A minibinder against a SnoaL-like domain-containing protein from Saccharomycetales

The surface this binder covers on the target, a SnoaL-like domain-containing protein from Saccharomycetales, spans two helices, a neighbouring strand and nearby loops. One helix mixes charged and nonpolar side chains, while the other offers mostly nonpolar ones. The binder is a helical protein of 70 residues.

Target sequence, possibly one domain of the protein: MTKYSPTITSSLKKFITDFYLTSDVAPPAALTETRDPYLNFFTEDAPLIMGSTRVKGHNEIIELRKGMWKVVTKRHHVVENVASVEDNNTLLINGYVDYTLINGKSITSEWAARMHLTKDLKMEFYQVYLDPSLTAKALAED

Starting binder: MTRIELLQRLIDELEAEAKANGEKNYQVVQYIFQFQGIDALLAYIEENGIKVDVEKYRRDYEKIKRIQEQ

Computed backbone of the complex, before any changes:
């Protein structure tokens, strides 16, 4: 059960829930499909930092997202804690993600994140901290 | 075309070379690129003897970096 700082509103809880559920769904295939709803969670120029990889804006965010799905067949994010800073403008989040990898292995990766949110509930900044070594070792093994 | 799109195409080429040369578990290169970056990937390739022409990819990466600096 996700724990929230006392000031976090119901709409912000829904935003967090919806974002990680959307993150667990692969991007739409082919250009003839609808725009990836993942992008709706970000302002047009938002920086996204994933480990050591830095991207900015929707065009780069979608390419990073597509790349991440090249090595997993399933993802399931579990959000453990959401702490607010400065009246919910900045959130500190931790959790884990359960992966099924393309080689059939299952692994759990712990992560932490920092979000800056607009009044319209869009991320104007998103950074994820993780240790990628466990997943890399699992992909490299028979 | 964005810089990440150019880099992703370069890594797709690298992965295909590794696959063609018989590297087992060649897909790990995509993960290392996505989460650790291209410098970490090139180091991984050298440390683990992954069968690709690493110097070709260094040169191509340097070209992509120059596009970003203009």
């Amino acid at each position: 059960m996700t724990k929230y700082s006392p000031t976090i509103t119901s709409s912000l809880k829904k935003f967090i829930t919806d974002f990680y559920l959307t993150s667990d769904v692969a991007p739409p295939a082919a250009l003839t499909e609808t725009r990836d709803p993942y992008l709706n969670f970000f302002t047009e120029d938002a920086p996204l930092i994933m480990g050591s990889t830095r991207v900015k804006g929707h065009n780069e965010i979608i390419e990073l997202r597509k790349g991440m799905w090249k090595v997993v067949t399933k993802r399931h994010h579990v959000v453990e804690n959401v702490a607010s800073v400065e009246d919910n403008n900045t959130l500190l989040i931790n959790g884990y993600v359960d992966y099924t990898l393309i080689n059939g292995k299952s692994i759990t990766s712990e992560w932490a994140a920092r979000m800056h949110l607009t009044k319209d509930l869009k991320m104007e900044f998103y950074q994820v901290y993780l240790d990628p070594s466990l997943t890399a070792k699992a992909l490299a093994e028979d | 075309m964005t810089r990440i799109e150019l880099l992703q195409r370069l890594i797709d080429e690298l992965e295909a070379e590794a696959k063609a040369n018989g590297e087992k578990n060649y897909q790990v290169v995509q993960y290392i690129f996505q989460f650790q970056g291209i410098d970490a990937l090139l180091a991984y390739i050298e440390e683990n003897g992954i069968k690709v022409d690493v110097e070709k990819y260094r040169r191509d990466y340097e070209k992509i970096k120059r596009i970003q600096e203009q």

All structures and changes in binding here are computed, and none is measured. Each variant is built on and compared with the current lead, initially the starting binder. Edits always refer to the binder.

The model suggests that Ile32→Pro lowers affinity for the target. Ile32, in the binder's second helix, only grazes target Ala136, yet the variant has no reliable docked pose. Proline lacks the backbone NH that a helix needs at this point, so it probably distorts the binding helix.

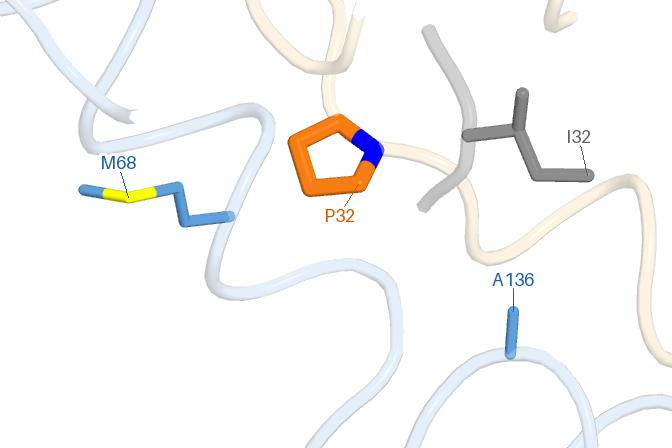
Ile32→Pro overlaid on the earlier pose near Met68 and Ala136, with the old side chain gray, the new one orange and target residues blue. Each close-up shows one of several predicted models, with close polar atoms joined by dashes; the description keeps to bonds found in a majority of the models.

Phe35→Thr is predicted to strengthen binding, and becomes the current lead. The phenylalanine, in the second helix, touches target Met50, Met68, Leu130 and Pro132. Threonine gives up both methionines but keeps the others, along with a backbone hydrogen bond to target Ser52. Binder Gln30 now reaches target Val71, and binder Gln34 bonds to the backbone of target Leu64. A small, polar side chain may let the helix settle more closely.

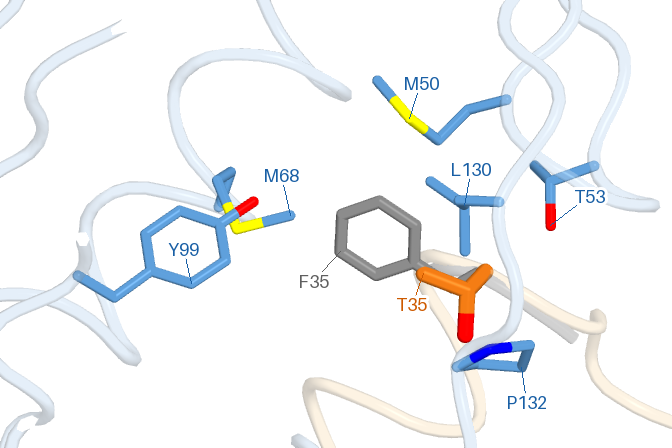
Phe35→Thr among target Met50, Met68, Leu130 and Pro132.

For Gln8→Ile, predicted binding is much lower. Gln8, in the first helix, brushes target Gly67 and Lys70, and with isoleucine the model cannot place the binder with confidence. A branched, nonpolar group may be a poor match for this charged part of the target.

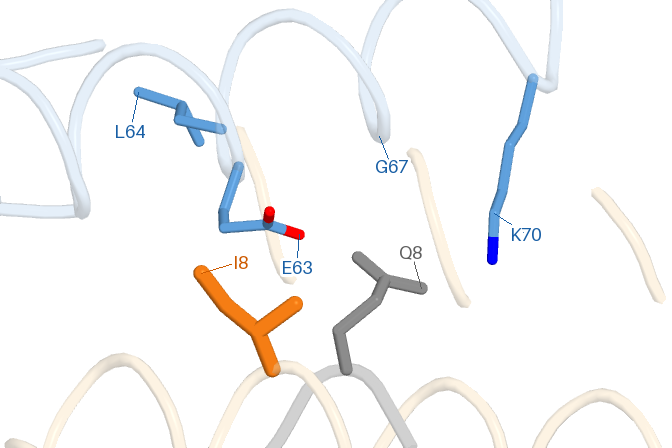
Gln8→Ile beside target Glu63, Leu64, Gly67 and Lys70.

Under Arg3→His + Gln36→Arg, the interface is expected to become far weaker. In the current lead, Arg3 bonds to the backbone of target Arg54. Gln36, at the end of the second helix, rests on target Pro132 and bonds to Thr53 through its backbone. No dependable pose remains, and either edit could be responsible.

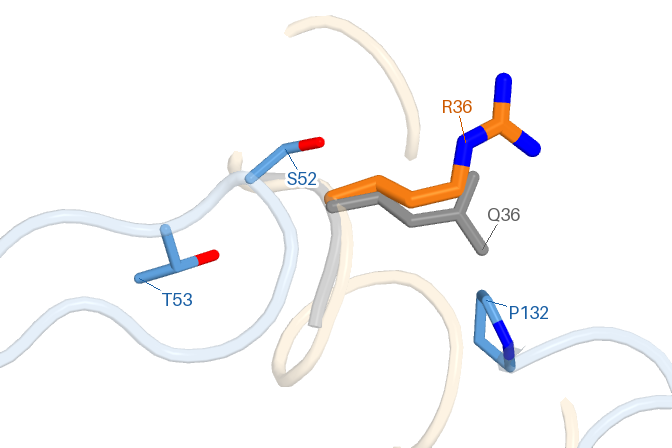
Gln36→Arg overlaid on the earlier pose near target Ser52, Thr53 and Pro132.

In our computational screen, Gln27→Pro is predicted to strengthen binding, and it is carried forward. Both residues lie against target Ile102, and binder Gln34 loses its packing with target Leu64, so the contacts do not explain the gain. Unlike position 32, this site is in the first turn of the helix, where proline fits well and may steady the backbone.

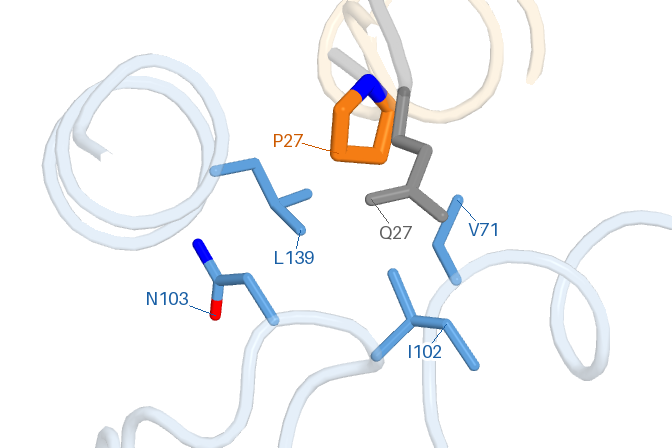
Gln27→Pro near target Val71, Ile102, Asn103 and Leu139.

With Lys24→Asn + Gln36→Leu, the current lead is predicted to remain by far the better binder. The pair replaces a loop lysine lying against target Asp142 and the glutamine on target Pro132, and yields no trustworthy pose. Losing a positive charge near the aspartate could matter, as could losing the polar amide.

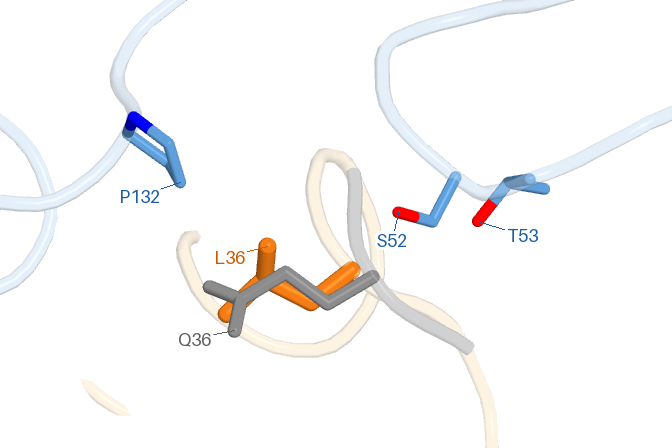
Gln36→Leu overlaid on the earlier pose near target Ser52, Thr53 and Pro132.

The model suggests that Arg3→Lys + Gln36→Val leaves affinity far lower than before. Arg3 by now forms a salt bridge with target Glu60 as well as its bond to Arg54. Lysine keeps the charge, but the variant has no settled pose. Gln36 is a common factor in three large predicted losses, although a second edit clouds each one.

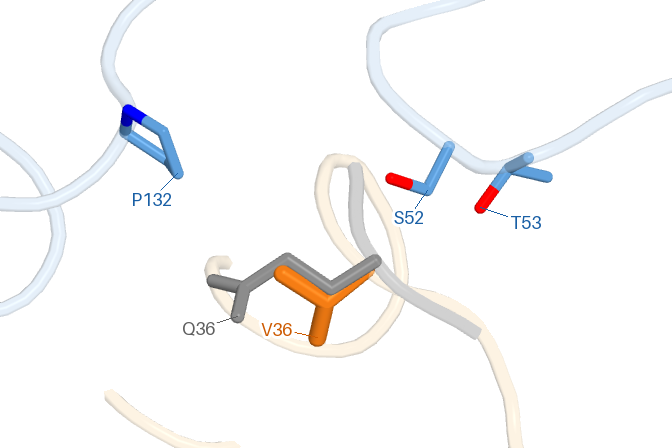
Gln36→Val overlaid on the earlier pose near target Ser52, Thr53 and Pro132.

Ile4→Glu is predicted to weaken binding sharply. Ile4, early in the first helix, nestles against target Val55, Glu60 and Glu63, and the variant cannot be docked reliably. Glutamate probably both gives up nonpolar packing and is repelled by the two acids.

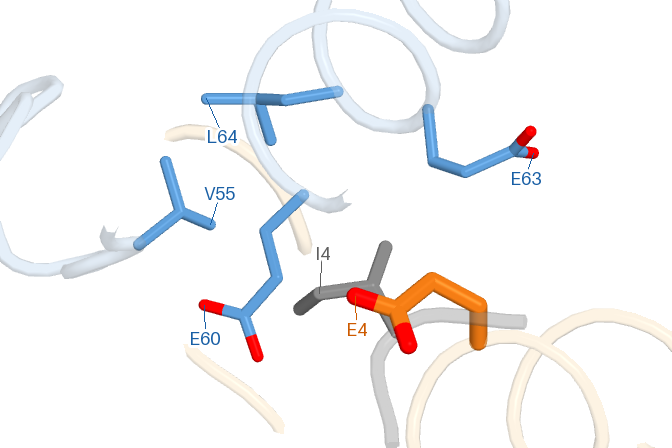
Ile4→Glu overlaid on the earlier pose near target Val55, Glu60, Glu63 and Leu64.

For Ile4→Phe + Glu5→Leu + Gln34→Val, predicted binding is higher, making this the current lead. Phe4 keeps the isoleucine's partners and adds target Leu64. Leu5 removes a negative charge close to target Glu63 and lies against both Glu60 and Glu63. Val34 trades a hydrogen bond to target Leu64 for packing against it, while still touching Gly67 and Met68. Elsewhere, binder Thr2 gains a hydrogen bond to target Glu60 as binder Arg3 loses its salt bridge. Fuller nonpolar packing and less repulsion are plausible causes, but no edit is isolated.

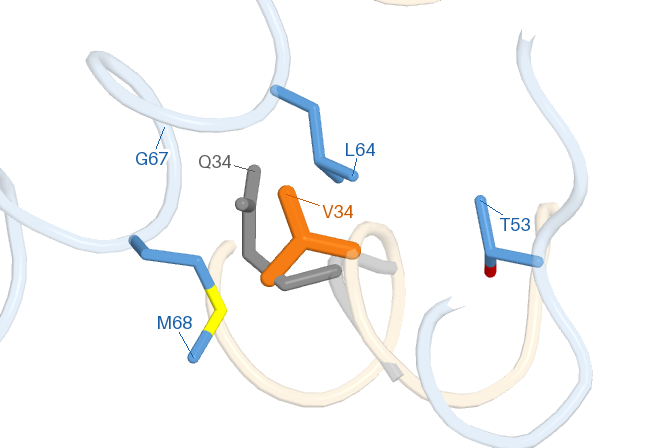
Gln34→Val among target Thr53, Leu64, Gly67 and Met68.

Under Phe4→Met + Gln30→Glu + Phe33→Tyr, the modelled interface becomes much weaker. The edits remove the ring beside target Val55 and Leu64, charge a residue that touches target Gly67, Lys70 and Val71, and add a hydroxyl to one whose backbone bonds to target Thr53. With no convincing pose, their effects cannot be separated.

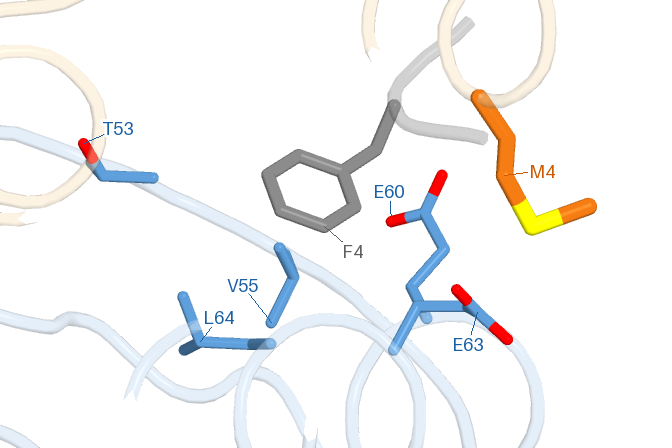
Phe4→Met overlaid on the earlier pose near target Val55, Glu60, Glu63 and Leu64.

Our screen predicts stronger binding for Gln8→Arg + Asn25→Arg, and both edits are kept. Where Gln8 only skims the target, Arg8 lies along Glu63 and bonds to its backbone. Arg25, at the start of the second helix, still touches target Ala140 but loses the asparagine's hydrogen bond to it. A long, positive side chain may suit the acidic patch better than glutamine or isoleucine does at position 8, though the gain belongs to the pair.

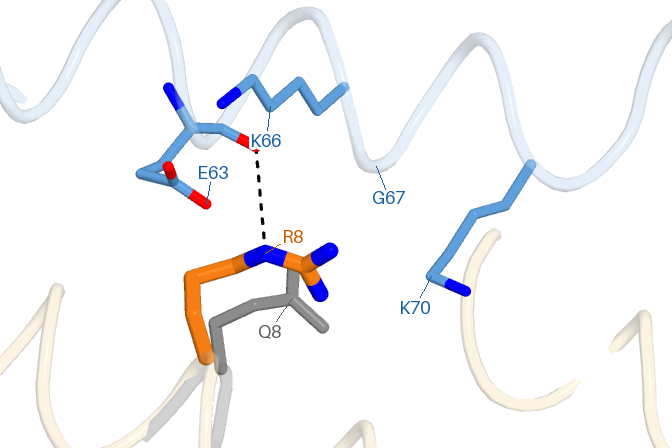
Gln8→Arg beside target Glu63, Lys66, Gly67 and Lys70.

With Ala18→Leu, the current lead is predicted to be roughly matched, and it stays in place. Neither side chain at this first-helix position makes lasting contact with the target, which probably explains the indifference.

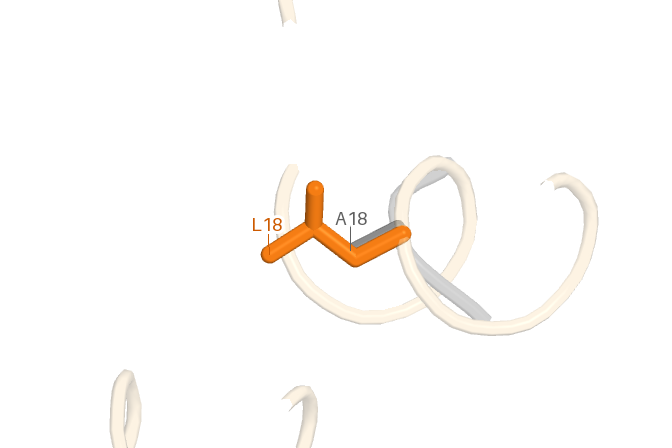
Ala18→Leu, with no target residue close enough to draw.

The model suggests that Val28→Ala + Gln30→Leu + Glu47→Lys greatly lowers affinity. In the second helix, position 28 shifts from target Ala136 and Leu139 to Leu139 and Ala140, while Leu30 adds target Val71 to the existing Lys70 contact. Position 47, in the third helix, stays clear of the target. Binder Arg8 loses its hydrogen bond to target Glu63, and binder Thr35 exchanges target Pro132 for Met68. The binder may be sitting differently, at a cost the new packing does not repay.

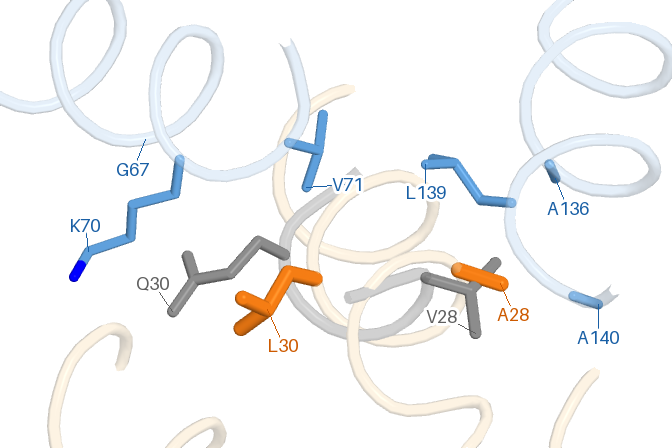
Val28→Ala + Gln30→Leu near target Lys70, Val71, Ala136, Leu139 and Ala140.

Glu15→Val + Tyr26→Trp + Val28→Ala leaves predicted binding about unchanged, and is not adopted. Val15 loses the glutamate's salt bridge with target Lys70, which Trp26 just reaches, and Ala28 shifts as before. Binder Arg8 gains a salt bridge with target Glu63, so gains and losses may cancel. Ala28 is evidently tolerable in this combination.

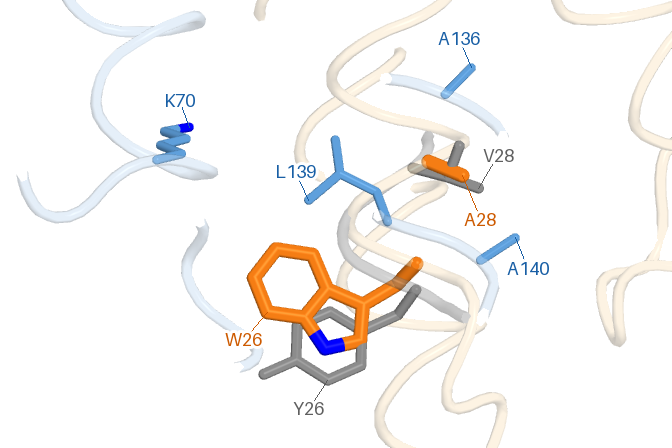
Tyr26→Trp + Val28→Ala near target Lys70, Ala136, Leu139 and Ala140.

For Thr35→Ile, computed binding is far lower. Thr35 sits against target Leu130 and Pro132 with its backbone bonded to Ser52, whereas isoleucine gives no credible pose. Both side chains are branched, so the added bulk or missing hydroxyl is the likely cause, consistent with threonine also outdoing phenylalanine.

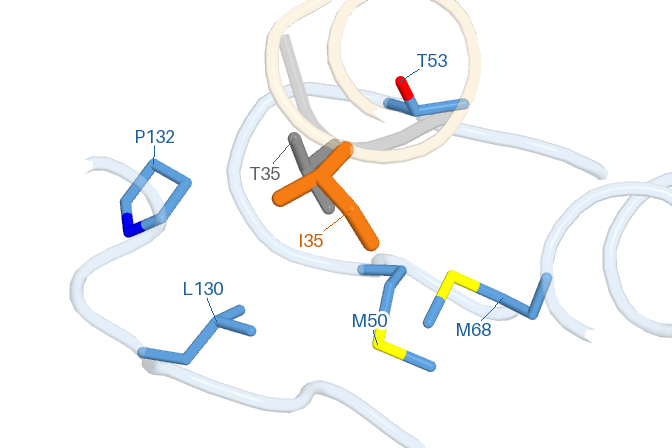
Thr35→Ile overlaid among target Met50, Thr53, Met68, Leu130 and Pro132.

Under Glu47→Lys alone, the interface is expected to be neither stronger nor weaker, and the current lead stands. Neither residue engages the target. This suggests that the earlier loss with Lys47 came from Leu30, alone or together with Ala28.

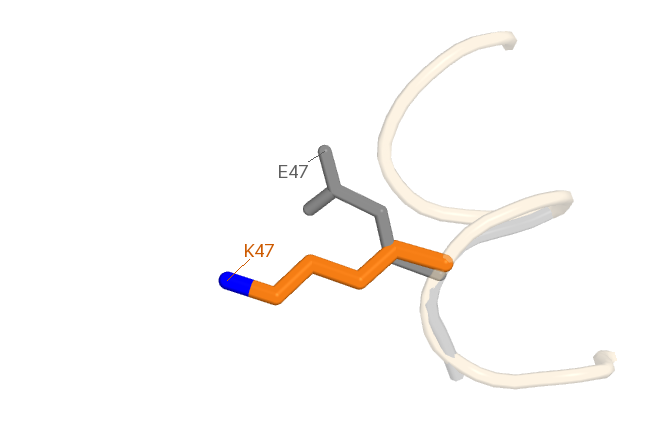
Glu47→Lys, with no target residue near enough to show.

In our screen, Tyr26→Trp alone is predicted to weaken binding. Neither ring holds a steady target contact, but binder Arg8 leaves target Glu63 and binder Arg25 leaves target Ala140, despite new contacts from binder Val28 and Gln30. The larger ring may shift the helices indirectly, an effect its companion edits perhaps offset earlier.

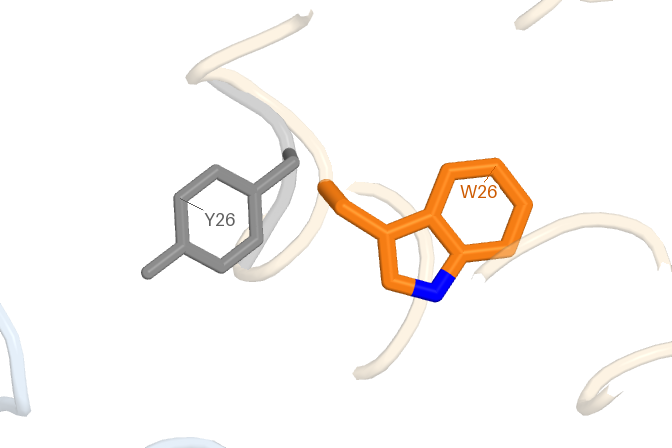
Tyr26→Trp, with no target residue within drawing range.

The best design overall carries Ile4→Phe + Glu5→Leu + Gln8→Arg + Asn25→Arg + Gln27→Pro + Gln34→Val + Phe35→Thr. It has a confidently modelled interface and is predicted to bind far better than the starting binder.

Final sequence: MTRFLLLRRLIDELEAEAKANGEKRYPVVQYIFVTQGIDALLAYIEENGIKVDVEKYRRDYEKIKRIQEQ

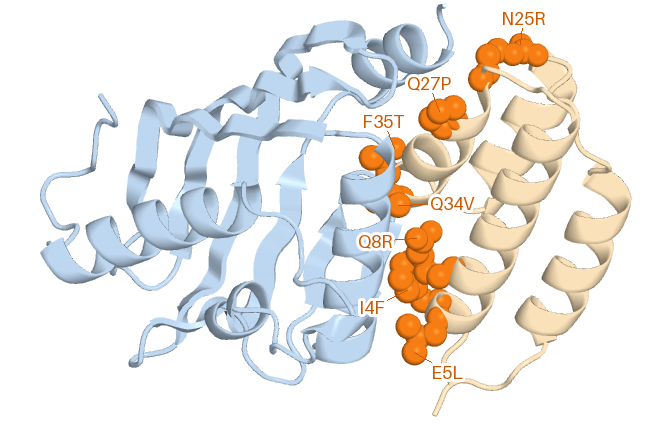
The final complex, with the target pale blue, the binder pale orange and side chains that differ from the start as orange spheres.

Against this target, the predictions favor nonpolar side chains at binder positions 4, 5 and 34, around target Val55, Leu64 and Met68 and along the flanks of Glu60 and Glu63, with arginine at 8 beside Glu63. These preferences come from grouped edits. Single edits favor a small, polar threonine at 35 and proline at 27. Binder Val28 and Tyr31 cover the target helix bearing Ala136 and Leu139, though Tyr31 is never varied. The backbone of binder residues 33 to 37 bonds to target Ser52 and Thr53, and glutamine is the cautious choice at both 30 and 36. The predictions argue against an acid at 4, isoleucine at 8, larger nonpolar groups at 35, proline at 32 and tryptophan alone at 26, while the edits at 18 and 47, away from the interface, offer little.